Interviewer: A loop tyrosine, in the company of several arginines, marks this site on the MOSC domain-containing protein from Ilumatobacter. Its partner is a 63-residue minibinder.

Target: MSRVTSLTTAATYGSALQSHDEVTATEGVGIVGDRHAGGVRQVTIVCTGELMLAAAELGVDTIDGAATRRNIVVDCEQLPREHGSRIVIGDVELEVWRDCAPCNLMDELFGDGARAALRQRAGVSATVVRGGTIRVGDPVKL

Starting binder: QTYKERRKDLANMALSASEGFEERGKAGEAEYFISKLFMYLLENPSLSEAQLDEIEAFLDKNQ

What kind of evidence do we have?

Designer: Every structure and binding outcome here is a computed prediction, and none is measured.

Interviewer: Binder Glu19, on helix 1, rests against target Tyr13, hydrogen-bonds to His36 and forms a salt bridge with Arg41. What does E19R do?

Designer: Predicted binding is greatly reduced, with no reliable placement for the binder. The reversed charge probably repels target Arg41.

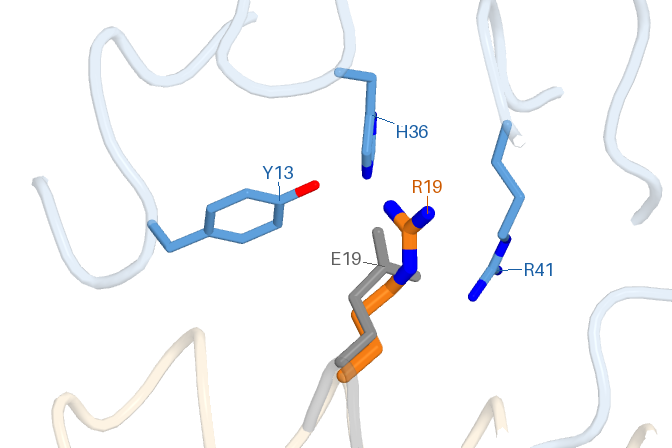
E19R overlaid on the earlier pose, with the old side chain gray, the new one orange, and target Tyr13, His36 and Arg41 blue. These views use one predicted model apiece and draw its polar contacts as dashes; the text counts only contacts that most of the models share.

Interviewer: Take K8D, F21Y, E22K and E23D together. Binder Lys8 grazes target Arg98, Phe21 has no steady partner, and Glu22 leans on target Tyr13. Binder Glu23 touches target Tyr13 and Leu105, hydrogen-bonds to the Gly14 backbone and pairs with Arg35 and Arg69.

Designer: Predicted binding is improved, making this the running best. Binder Asp8 forms a salt bridge with target Arg98, plausibly replacing repulsion with attraction, and Lys22 stays against the tyrosine. The shorter Asp23 keeps only target Gly14 and Arg69. No single mutation can take the credit.

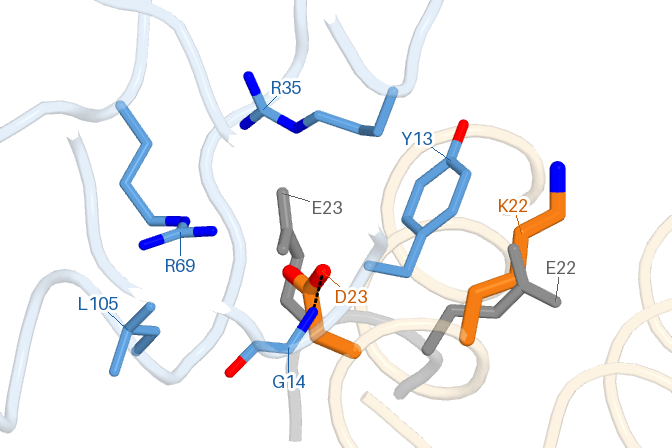
E23D and E22K with target Tyr13, Gly14, Arg35, Arg69 and Leu105.

Interviewer: And Y40K? Binder Tyr40, on helix 2, makes no lasting target contact.

Designer: It is predicted to weaken binding sharply, leaving the pose uncertain. Interface contacts don't explain this; the ring may support the binder's own fold.

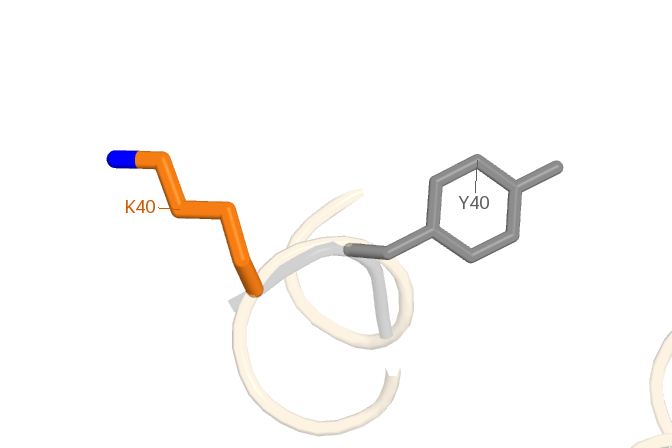
Y40K overlaid on the earlier pose, with no target residue near enough to draw.

Interviewer: Binder Asp23 holds the target's Gly14 backbone and Arg69. What about D23W?

Designer: That is expected to hurt. Tryptophan lies against target Arg69 and Leu105, and binder Phe38 meets target Val40, but this packing apparently cannot repay the lost polar bonds.

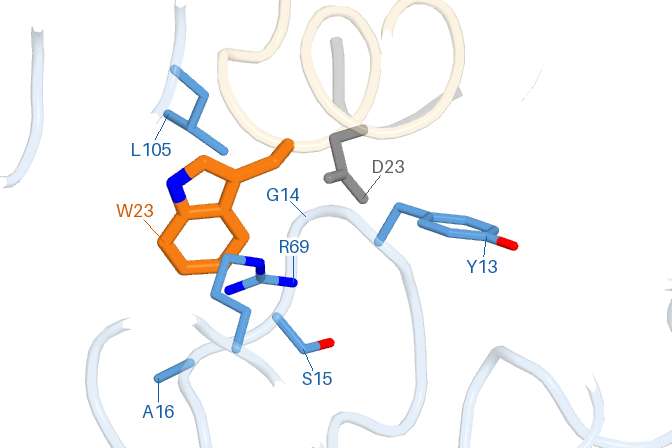
D23W with target Tyr13, Gly14, Arg69 and Leu105.

Interviewer: And D23A, replacing that same aspartate?

Designer: Predicted binding is reduced severely, and no dependable pose emerges. Alanine gives up both polar bonds and probably offers too little surface to compensate.

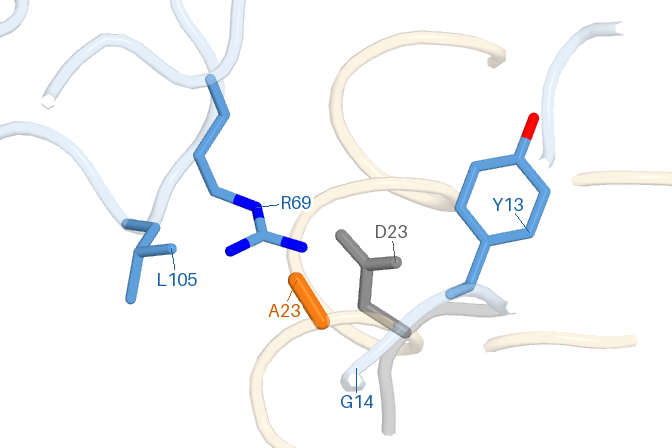
D23A beside target Tyr13, Gly14, Arg69 and Leu105.

Interviewer: Consider R6L, M13R, S16D and D23E. Binder Arg6 has no steady partner, and Met13 brushes target Ala101 and Arg115. Binder Ser16 nestles against target Ala101, hydrogen-bonding to its backbone and to Arg41, while Asp23 has its two polar bonds.

Designer: This variant is far inferior by the score and has no convincing pose. Crowding at the serine's position is one possibility, but the four effects cannot be separated.

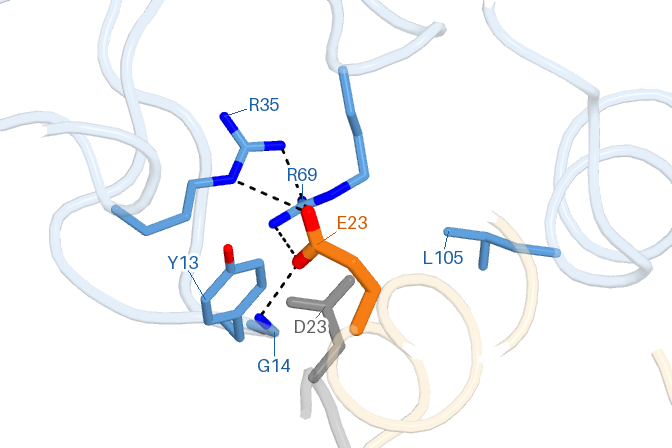
D23E with target Tyr13, Gly14, Arg35, Arg69 and Leu105.

Interviewer: What of S16N alone, changing the serine bonded to target Arg41 and Ala101?

Designer: It is predicted to impair binding greatly, with no trustworthy placement. A small hydroxyl seems to fit against the target backbone where a longer amide cannot.

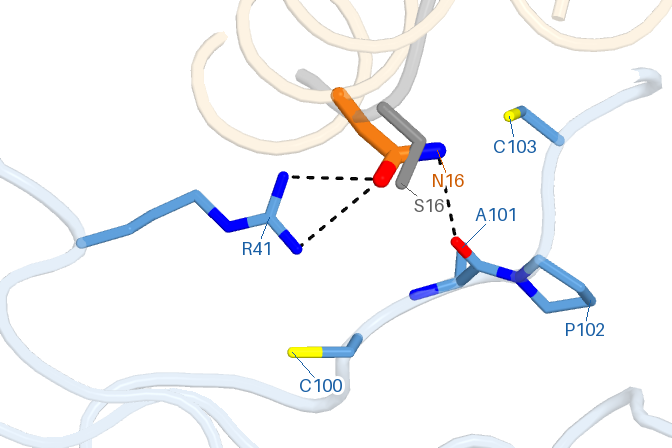
S16N with target Arg41, Cys100, Ala101, Pro102 and Cys103.

Interviewer: Binder Asn12 lightly touches target Arg41, Arg98, Asp99 and Ala101. How does N12F fare?

Designer: It is expected to hurt badly, and the binder's position becomes uncertain. A bulky nonpolar ring probably suits these polar surroundings poorly.

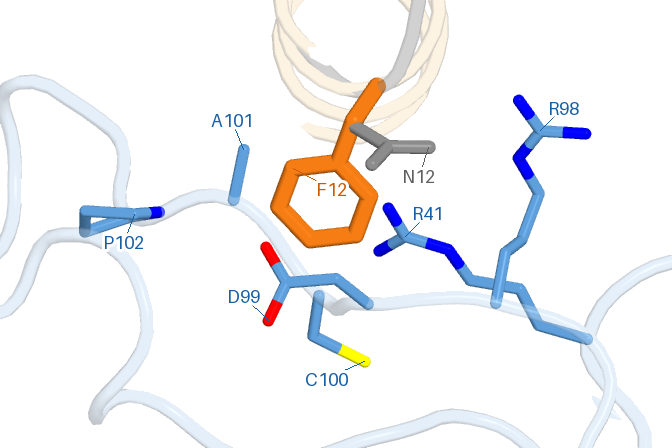
N12F overlaid on the earlier pose, near target Arg41, Arg98, Asp99 and Ala101.

Interviewer: Binder Asp9, on helix 1, has no steady target partner. What does D9E do?

Designer: It is predicted to strengthen binding and joins the running best. Glu9 forms a salt bridge with target Arg119, probably because the extra methylene provides reach. Elsewhere, binder Asp23 picks up target Arg35, and binder Phe38 settles against target Trp97.

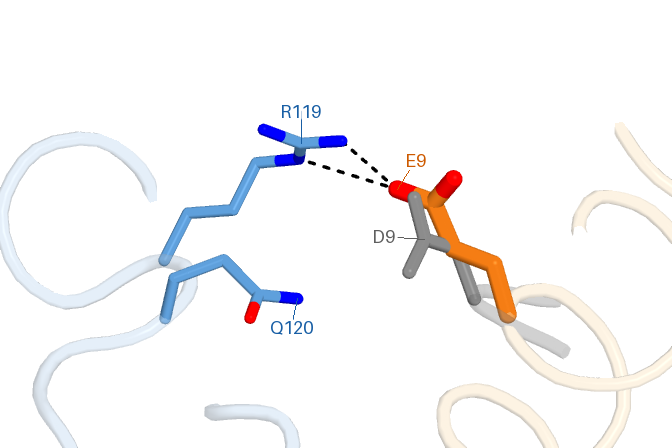
D9E with target Arg119 and Gln120.

Interviewer: So binder Asp23 now holds target Gly14, Arg35 and Arg69. What about D23V?

Designer: Predicted binding is essentially unchanged, so aspartate stays. Valine trades those bonds for packing against target Tyr13, Arg69 and Leu105. Among other shifts, binder Glu19 gains a salt bridge to target Arg41. Compact packing can apparently stand in for aspartate's polar bonds.

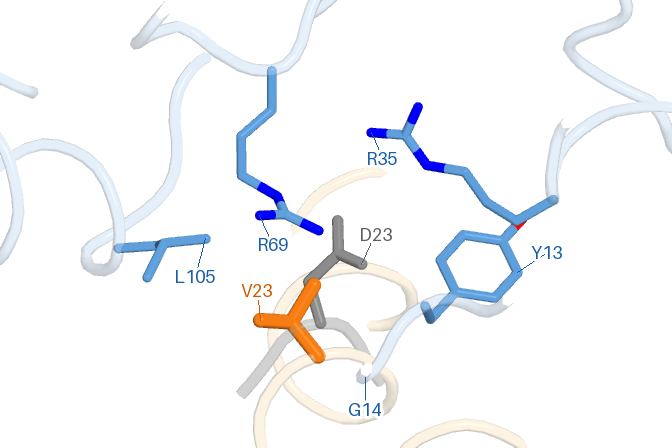
D23V with target Tyr13, Gly14, Arg35, Arg69 and Leu105.

Interviewer: And D23E by itself, starting from those same aspartate contacts?

Designer: This variant is superior by the score and becomes the running best. The restored glutamate keeps the backbone bond and both salt bridges while lying against target Tyr13 and Leu105. Its length seems to allow charge pairing and packing together, which suggests the earlier group containing E23D advanced despite that mutation.

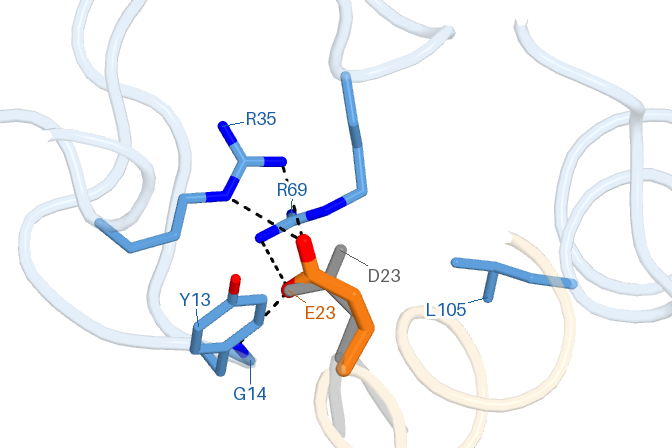
D23E beside target Tyr13, Gly14, Arg35, Arg69 and Leu105.

Interviewer: Now M13V, K22M, D60W and Q63W. Binder Met13 grazes target Ala101 and Arg115, and Lys22 rests on target Tyr13. Binder Asp60, on helix 3, pairs with target Arg115, while the terminal Gln63 hydrogen-bonds to that arginine and touches target Cys103 and Asn104.

Designer: Predicted binding is greatly reduced, with no settled pose. Replacing the arginine's polar partners with large rings may be responsible, though no mutation is isolated.

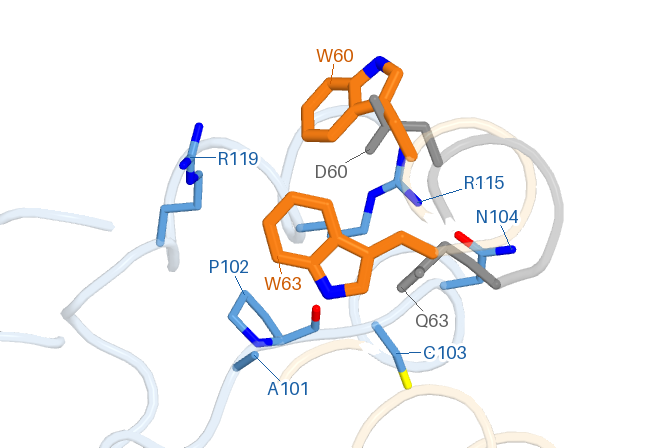
Q63W and D60W with target Cys103, Asn104, Arg115 and their neighbours.

Interviewer: Binder Gly20, on helix 1, only skims target Cys103. What does G20S do?

Designer: It is predicted to weaken binding. Serine presses on the cysteine, while binder Arg24 leaves target Leu105 and binder Gln63 loses its hydrogen bond to target Arg115. Even a small side chain may nudge the helix out of place.

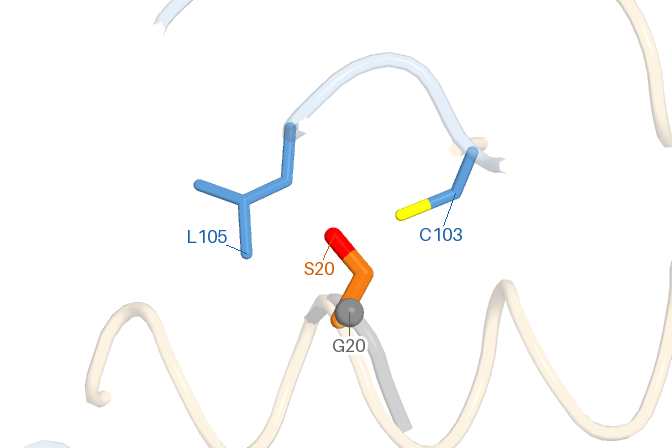
G20S with target Cys103 and Leu105.

Interviewer: And E23F, replacing the glutamate that engages target Tyr13, Gly14, Arg35, Arg69 and Leu105?

Designer: Predicted binding is reduced. The ring touches only target Arg69 and Leu105, and binder Glu19 loses hydrogen bonds to target Tyr13 and His36, though it pairs with Arg41. As with tryptophan, aromatic bulk seems a poor exchange for the acid.

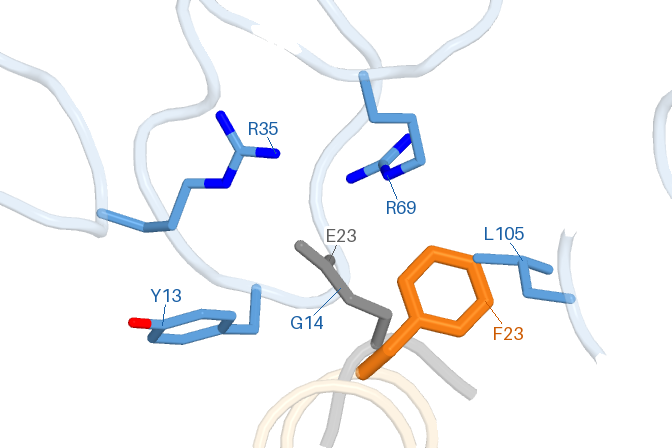
E23F with target Tyr13, Gly14, Arg35, Arg69 and Leu105.

Interviewer: What about E9D, K22E, N44H and S46G? Binder Glu9 pairs with target Arg119, Lys22 leans on target Tyr13, and the binder's loop residues Asn44 and Ser46 lack steady target contacts.

Designer: The combination is expected to hurt considerably. Asp9 loses the salt bridge, Glu22 still meets the tyrosine, and neither loop residue gains a partner. Shortening position 9 probably contributes, given its effect alone, but the other mutations may matter too.

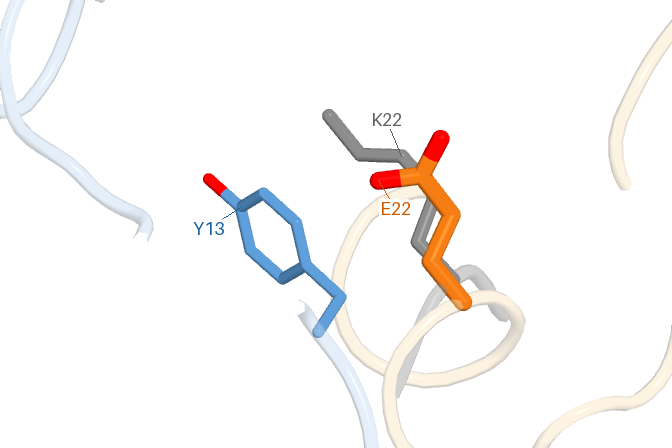
K22E with target Tyr13.

Interviewer: Take L15V, S16D, K22Y and E23T. Binder Leu15 lies against target Val40, Arg41 and Trp97, and Ser16 bonds to target Arg41 and Ala101. Binder Lys22 and Glu23 both touch target Tyr13, with the glutamate also holding its other partners.

Designer: This is predicted to impair binding severely, and no reliable pose remains. Several helix 1 contacts are disturbed at once, so the cause cannot be assigned.

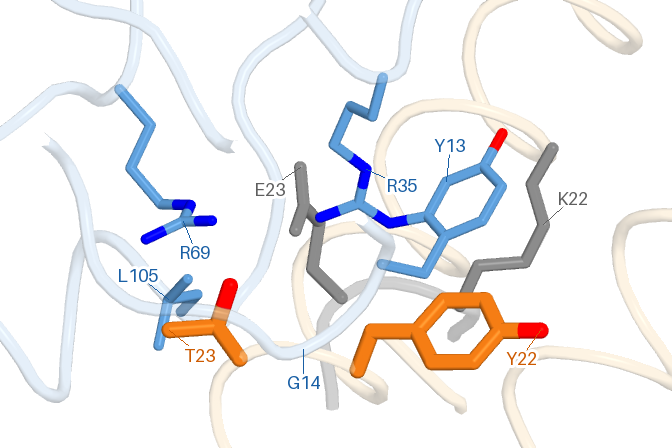
E23T and K22Y with target Tyr13, Gly14, Arg35, Arg69 and Leu105.

Interviewer: Binder Ala11 just brushes target Arg98. How does A11V fare?

Designer: Predicted binding is about the same, so alanine stays. Valine sits more fully against the arginine, but binder Asp60 loses its salt bridge to target Arg115, among other shifts. Gains and losses may cancel.

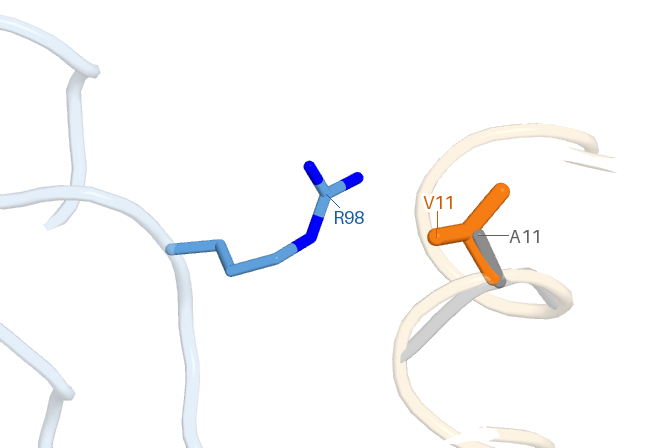
A11V with target Arg98.

Interviewer: Which design is best overall?

Designer: The one carrying K8D, D9E, F21Y and E22K, with Glu23 as it is at the start. Its predicted binding is greatly improved over the starting binder's, and its interface is modelled with confidence.

Final binder: QTYKERRDELANMALSASEGYKERGKAGEAEYFISKLFMYLLENPSLSEAQLDEIEAFLDKNQ

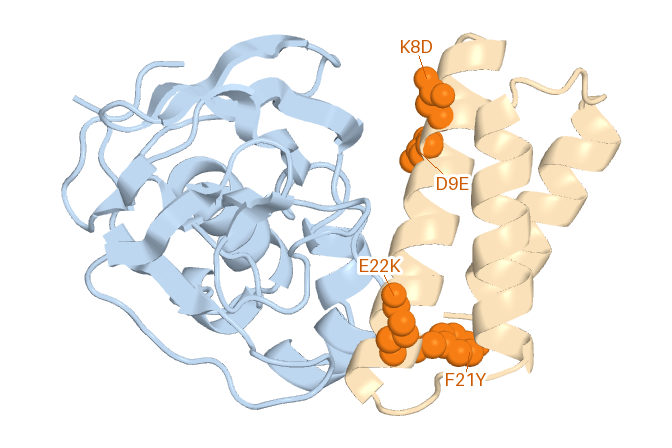
The whole final complex, with the target pale blue, the binder pale orange, and side chains that differ from the start as orange spheres.

Interviewer: What does this target want from a binder?

Designer: The predictions favor a helix whose acids reach the target's arginines: binder Asp8 for Arg98, Glu9 for Arg119, and Glu23 for Arg35 and Arg69, with Glu19 beside target Tyr13, His36 and Arg41. Length matters, since glutamate outperforms aspartate at binder positions 9 and 23.

They also favor keeping small or polar residues along that face, namely binder Asn12, Ser16 and Gly20. In the modelled complex, binder Leu15 and Phe38 give target Trp97 hydrophobic company, binder Lys22 rests on target Tyr13, binder Arg24 pairs with target Glu108, and binder Asp60 and Gln63 hold target Arg115, though none of these is varied alone.

On the binder, the predictions argue against a positive charge at 19, added bulk at 12, 16 or 20, alanine or large aromatic rings at 23, and lysine in place of Tyr40, even though that tyrosine has no steady contact with the target.